The target is the putative pre-16S rRNA nuclease.

Target sequence: MSGVAGREATLLAFDYGEKRIGVAVGNSLTRSARPLVVLQNRNREYRFEAVGKLIDEWKPDALVVGLPMHPDGTPHERTQLAKRFGNQLNGRFNLPVTWIDERYSSVEAEAGIRSGTRQAGMLDAEAACIILQQYLDGLSLEGPSDDHEFR

Starting minibinder: HEELRRLRDELVRAYRAVSARMDAFKGRLERRIARLERRGPRGARELRAVRALEEASRDAHEEFFKGFFQALRAVRKVLQ

Predicted complex (target, then binder):
Amino acid sequence: MSGVAGREATLLAFDYGEKRIGVAVGNSLTRSARPLVVLQNRNREYRFEAVGKLIDEWKPDALVVGLPMHPDGTPHERTQLAKRFGNQLNGRFNLPVTWIDERYSSVEAEAGIRSGTRQAGMLDAEAACIILQQYLDGLSLEGPSDDHEFR
Amino acid sequence: HEELRRLRDELVRAYRAVSARMDAFKGRLERRIARLERRGPRGARELRAVRALEEASRDAHEEFFKGFFQALRAVRKVLQ
Repeated sequence: MSGVAGREATLLAFDYGEKRIGVAVGNSLTRSARPLVVLQNRNREYRFEAVGKLIDEWKPDALVVGLPMHPDGTPHERTQLAKRFGNQLNGRFNLPVTWIDERYSSVEAEAGIRSGTRQAGMLDAEAACIILQQYLDGLSLEGPSDDHEFR
Repeated sequence: HEELRRLRDELVRAYRAVSARMDAFKGRLERRIARLERRGPRGARELRAVRALEEASRDAHEEFFKGFFQALRAVRKVLQ
């Protein structure tokens, strides 16, 4: 019996905003996400240079992008920006991108941070972490074989 | 490849143990920061020191995760 989980993969996740981009990192074998950094979103060249450095450093196999939506499911003003950002990530870095519905994740990030030790500047990284953990929880397959392909 | 998979699983277990201890330490720092913030100016010097320690700890965690993910990737390439 192989006793092997799904294929090992390192992932970066993004909470895209017009001013800042929250980033988290995780792995499909550890099945846990961690906040990593908040990038400034000054302009197109600046943000993709910063993202490119993270991709070079962490060598992710796939990327995850949050989709902000209103609680009723109607598109948020930022929804199109997040979709475009994910498409640009795919095109620039040739890595697969999955989008995750964020309707509930920013509330959880705010609740965790209001307990006092994190500055507001890390809120976006915590939101990215919740997004990635949601993705990883959807992949959690207890003891699948190694020939289970990652998507 | 059976022995290598067993060693990889040990590495994942070791990662989880280290990560849990790092998280516990981070929690202790967060609670101390919260207490020091409530003390106002009387806690300011210590608050600066504990915040510096929190930043250094985060940097150390990041390097640990990076090296660990590199190791997992290397094992994956051998098992392929």

All the structures and effects on binding described here are computed predictions, and none has been measured.

The first trial is E62D, in the binder's second helix. E62 rests against the target's L36 and W58, close to the like charge of target E57. The variant scores about level with the parent sequence, meaning the best design so far, and is set aside. The shorter aspartate only grazes L36 and W58, so perhaps reduced repulsion offsets the lost packing.

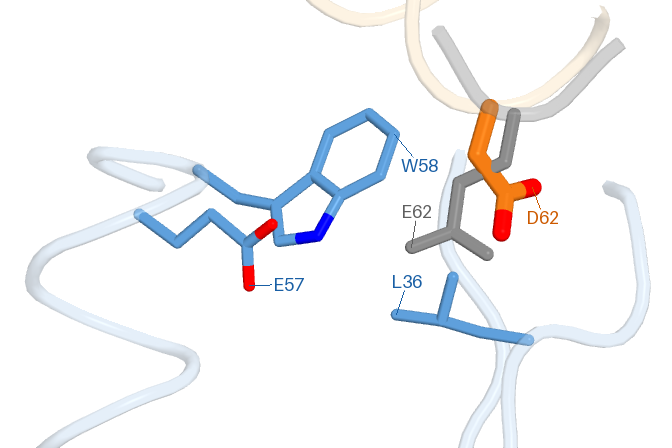
E62D beside target L36, E57 and W58, with the old side chain in gray, the new one in orange and target residues in blue. Dashes in these pictures mark polar contacts in a single prediction; a bond that most other predictions lack is treated as absent in the text.

One turn along the helix is K66A. The lysine lies against target E57 and W58 and forms a salt bridge with E57. This variant is predicted to bind far worse, so K66 stays. Alanine still touches W58 but loses E57, which suggests that a long, positive side chain matters beside this acidic residue.

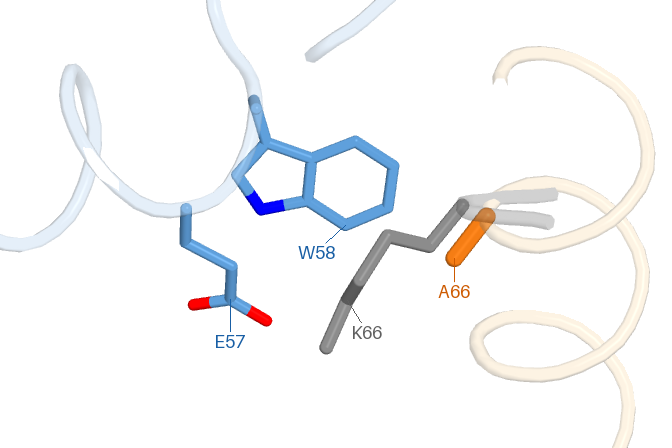
K66A, shown with target E57 and W58.

Next comes E54L, at a second-helix position with no steady contact with the target. The swap is computed to be favorable and joins the parent sequence. Leucine makes no steady contact either, but the interface shifts elsewhere. Binder F65 reaches target V25, binder F68 reaches target T30, and binder E63 no longer sits near target E57. Meanwhile, target R34 loses its hydrogen bond with binder S19 and gains a like-charged neighbor in binder K26. The benefit is probably indirect, perhaps through leucine steadying the binder's helices.

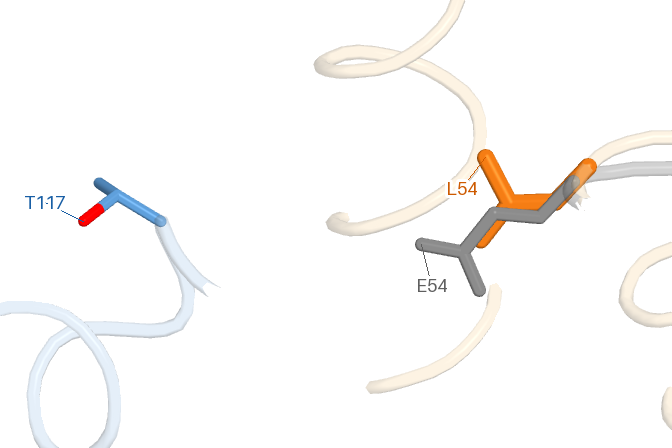
E54L, with target T117 in view.

With L54 in place, we return to E62D. As before, the glutamate touches target L36 and W58 and lies near E57. This time the variant scores far below the parent sequence and is dropped. No reliable bound arrangement is predicted, so there are no contacts to explain the difference. The same swap can fare very differently in two nearly identical binders.

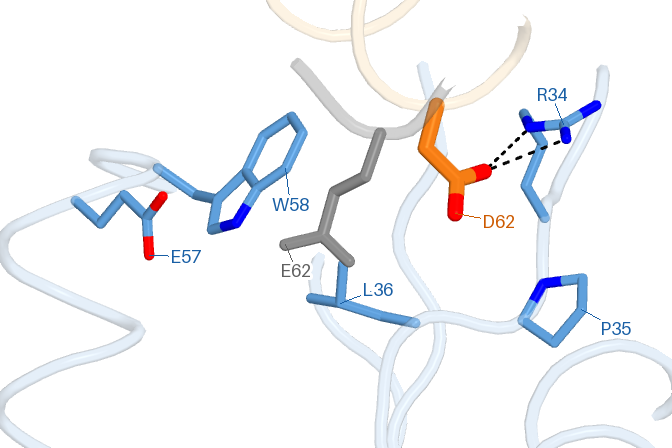
E62D in the binder carrying L54, with target R34, P35, L36, E57 and W58.

E62N replaces that same glutamate, packed against target L36 and W58, with a neutral amide. The result is predicted to bind worse, and E62 is retained. Asparagine hardly reaches either residue, and binder R16 loses its hydrogen bond to the backbone of target L29. Neither shorter side chain has helped, charged or neutral, so glutamate's reach may be worth the nearby repulsion.

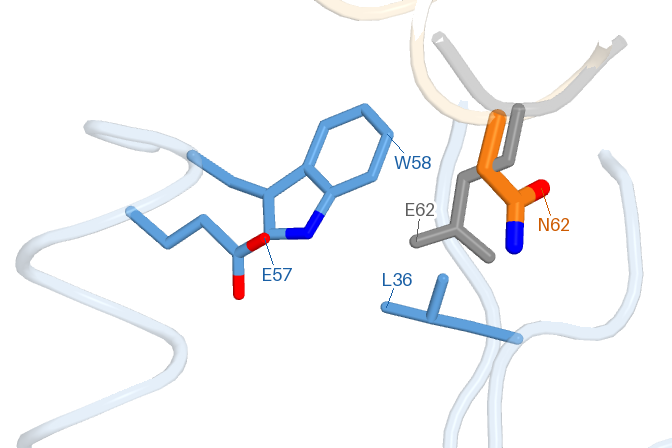
E62N alongside target L36, E57 and W58.

Now consider F65S, in the second helix, where the phenylalanine contacts target V25, R34 and W58. The variant scores above the parent sequence and takes its place, so we carry both L54 and S65 forward. Serine keeps only the W58 contact. However, binder H61 now hydrogen-bonds to target R34 and binder V12 meets target T30, although binder R16 loses its bond to the backbone of target L29. Removing the bulky ring may give R34 room to meet a polar partner.

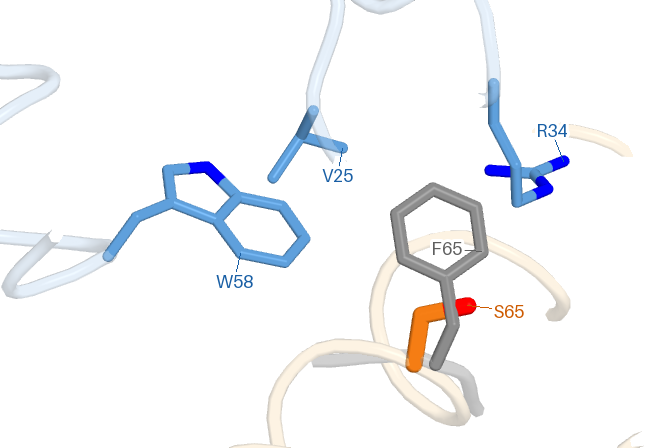
F65S among target V25, R34 and W58.

Near the end of the second helix, we have R76V. The arginine packs against target E8, hydrogen-bonds to its backbone, and forms salt bridges with both E8 and D61. The swap is computed to be unfavorable and is not kept. Valine still touches E8 but can make none of those polar links. Binder R73 takes up salt bridges with the same acids, apparently without making up for the loss, and some packing on target V25 and T30 disappears.

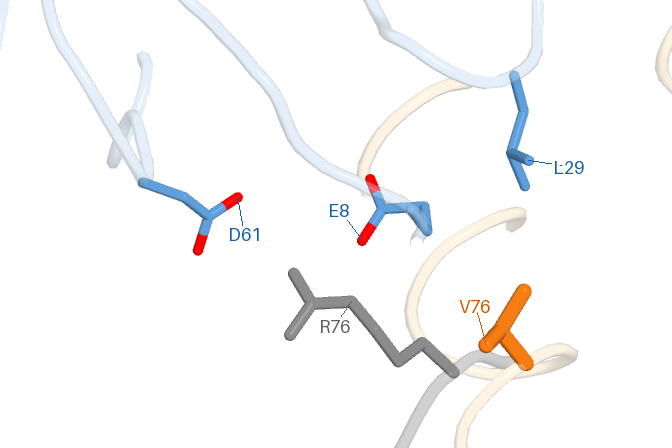
R76V with target E8, L29 and D61.

R73V makes the same substitution one turn earlier, where the arginine hydrogen-bonds to the backbone of target W58 and K59. Predicted binding is far worse, and R73 remains. Valine merely brushes target E8, and binder R76 also loses its packing and backbone bond there. A long hydrogen-bond donor at position 73 seems to hold this end of the helix in place.

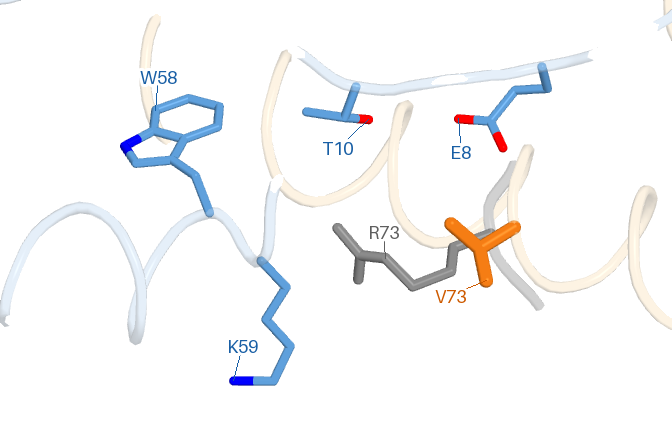
R73V near target E8, T10, W58 and K59.

F69Y adds a hydroxyl to a second-helix ring that nestles against target V25, G26, N27 and W58. Predicted binding is essentially unchanged, so the parent sequence keeps F69. Tyrosine holds those contacts and adds target T10, while binder R73 loses its bond to the backbone of target K59. The aromatic ring that both residues share probably does most of the work.

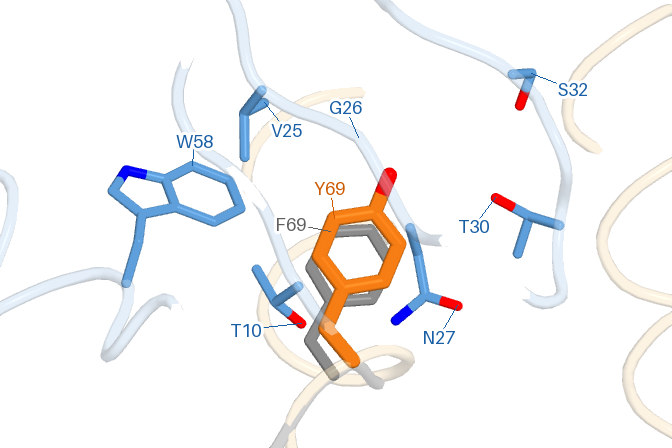
F69Y surrounded by target T10, V25, G26, N27, T30, S32 and W58.

Over in the first helix, R8Y changes an arginine that leans on target L29. This variant scores far below the parent sequence and is discarded. The tyrosine contacts target V4 and A5 instead of L29, and binder V12 loses target T30. Packing near the target's N-terminus appears to be a poor exchange for contact with the loop that holds L29 and T30.

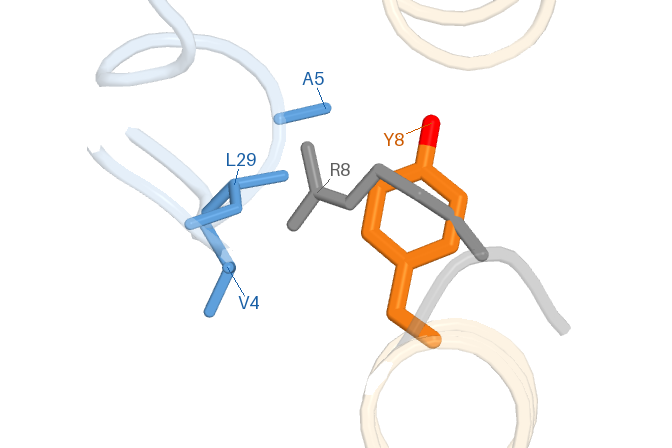
R8Y with target V4, A5 and L29.

R58K exchanges one positive residue for another in the second helix, where the arginine touches target Q119. The two versions score about the same, and R58 stays. Lysine has no lasting contact with the target, which suggests that the Q119 contact contributes little.

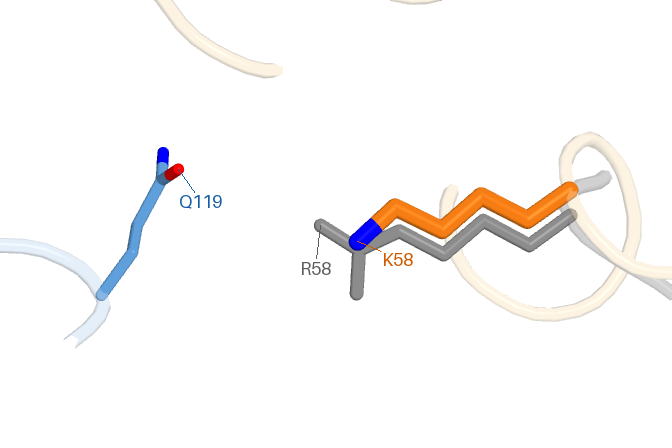
R58K beside target Q119.

Back at the binder arginine that rests on target L29, the swap is R8P. It is computed to be strongly unfavorable, leaving the parent sequence as it is. Proline scarcely meets L29, and binder F68 and F69 lose their contacts with target T30 and V25, respectively. Proline is short and lacks the backbone hydrogen that a helix normally uses, so it may both give up packing and distort the first helix.

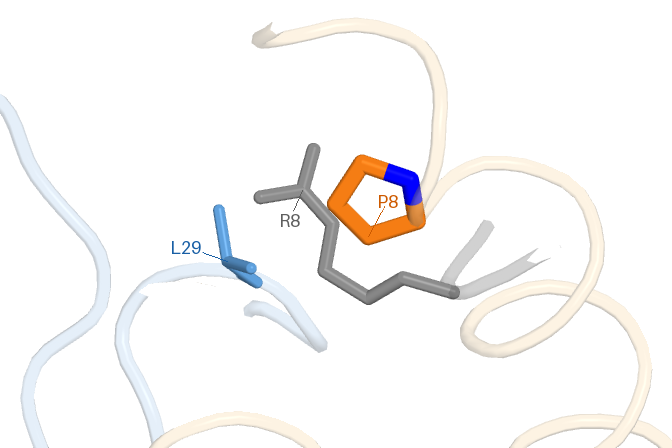
R8P next to target L29.

R58T puts a small, neutral side chain in place of the arginine that contacts target Q119. The variant is predicted to bind about as well as the parent sequence and is not adopted. Threonine, like lysine, finds no steady partner on the target. Neither length nor positive charge seems to matter much here.

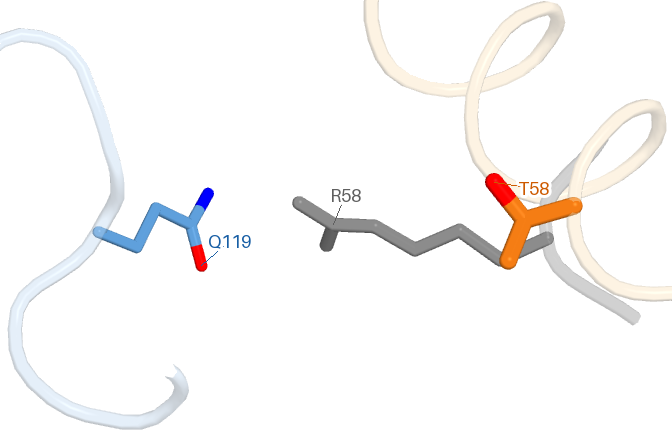
R58T, shown with target Q119.

With K66Y, an aromatic ring replaces the lysine that packs against target W58 and pairs with E57. The design scores far below the parent sequence, which keeps its lysine. Tyrosine touches both target residues but cannot form the salt bridge, and binder V12 comes away from target T30. Taken with K66A, this points to charge as the likely requirement, since a small and a large neutral residue both fare badly.

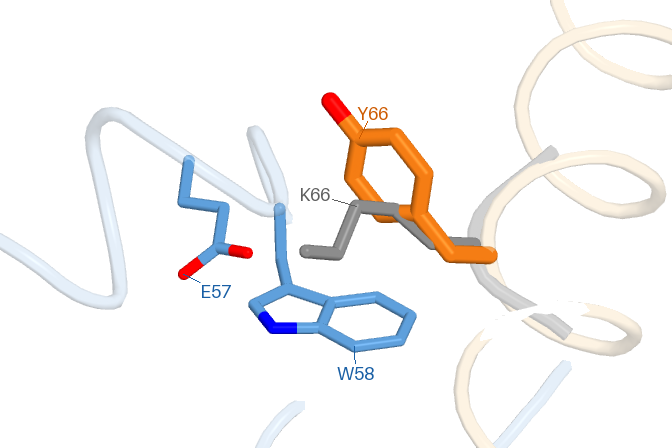
K66Y against target E57 and W58.

R8Q puts a flexible, neutral side chain where the binder's arginine meets target L29. This variant is predicted to bind worse, and R8 is kept. Glutamine preserves the L29 contact, yet binder V12 and F68 lose target T30, and binder F69 loses target V25. The local contact alone doesn't explain the result. Every replacement tried here loses some packing on T30, so arginine may help seat the binder against that loop.

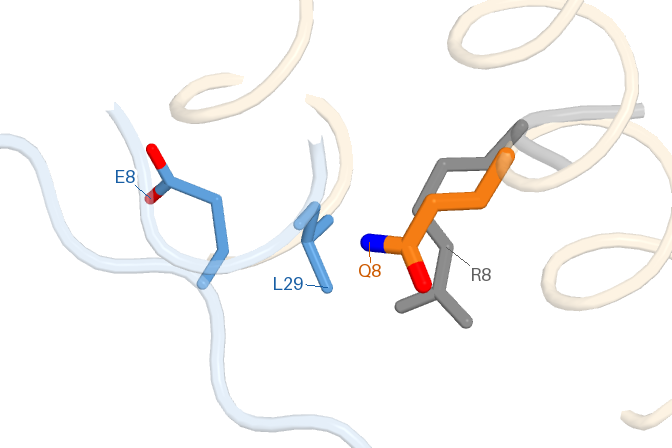
R8Q near target E8 and L29, with the old binder laid onto the new pose.

Two turns along the first helix is Y15Q, at a tyrosine that lies against target T30. The swap is computed to be unfavorable, so Y15 stays. Glutamine makes only glancing contact with T30, and binder F69 trades target V25 for T10. The broad ring probably covers the threonine better than a slender polar side chain can.

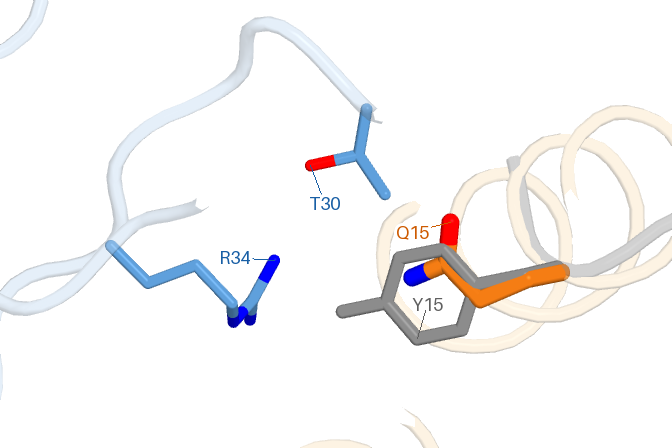
Y15Q with target T30 and R34.

V18I slightly enlarges a first-helix residue that has no steady partner on the target. It scores on a par with the parent sequence, and V18 is retained. Isoleucine makes no steady contact either, as we might expect of a conservative swap away from the interface.

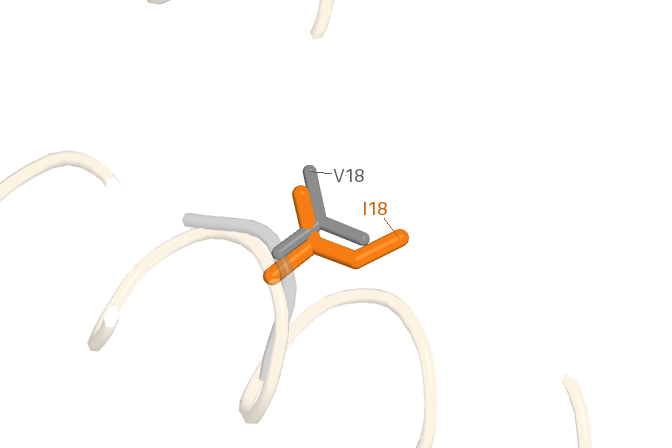
V18I, with no target residue close enough to be drawn.

The best design overall is E54L+F65S. It is predicted to bind far better than the starting minibinder, and its interface is modelled with confidence.

Final sequence: HEELRRLRDELVRAYRAVSARMDAFKGRLERRIARLERRGPRGARELRAVRALLEASRDAHEEFSKGFFQALRAVRKVLQ

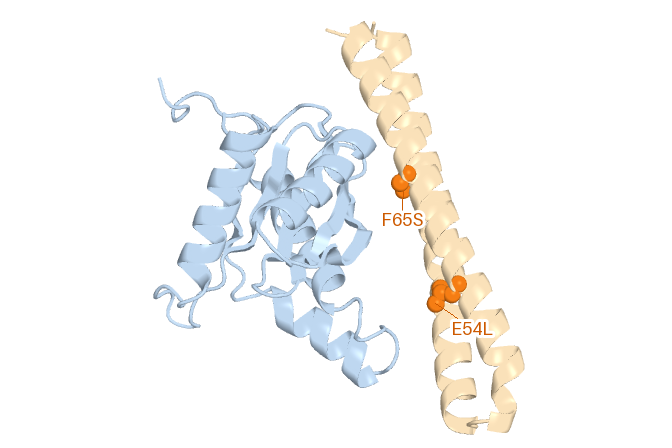
The final complex, with the target in pale blue, the binder in pale orange and the side chains changed by E54L+F65S as orange spheres.

So what does this target want from a binder? On the second helix, the predictions favor long, positive side chains: K66 to pair with target E57, R73 to hydrogen-bond to the backbone of target W58 and K59, and R76 to bridge target E8 and D61. Binder position 69 suits an aromatic ring, either phenylalanine or tyrosine, against target V25, G26, N27 and W58. At binder position 62, glutamate reaches target L36 and W58, and neither shorter replacement improves on it.

On the first helix, the predictions favor keeping R8 and Y15, which together with V12 cover the target's L29 and T30. They also prefer serine to phenylalanine at binder position 65, possibly because this lets binder H61 reach target R34, and leucine to glutamate at binder position 54, despite the lack of steady contact. Binder positions 18 and 58 tolerate the swaps tried.

The changes to avoid, by these predictions, are neutral replacements for the binder's R8, K66, R73 or R76, a shorter side chain at 62, loss of the ring at 15, and proline at 8 within the first helix.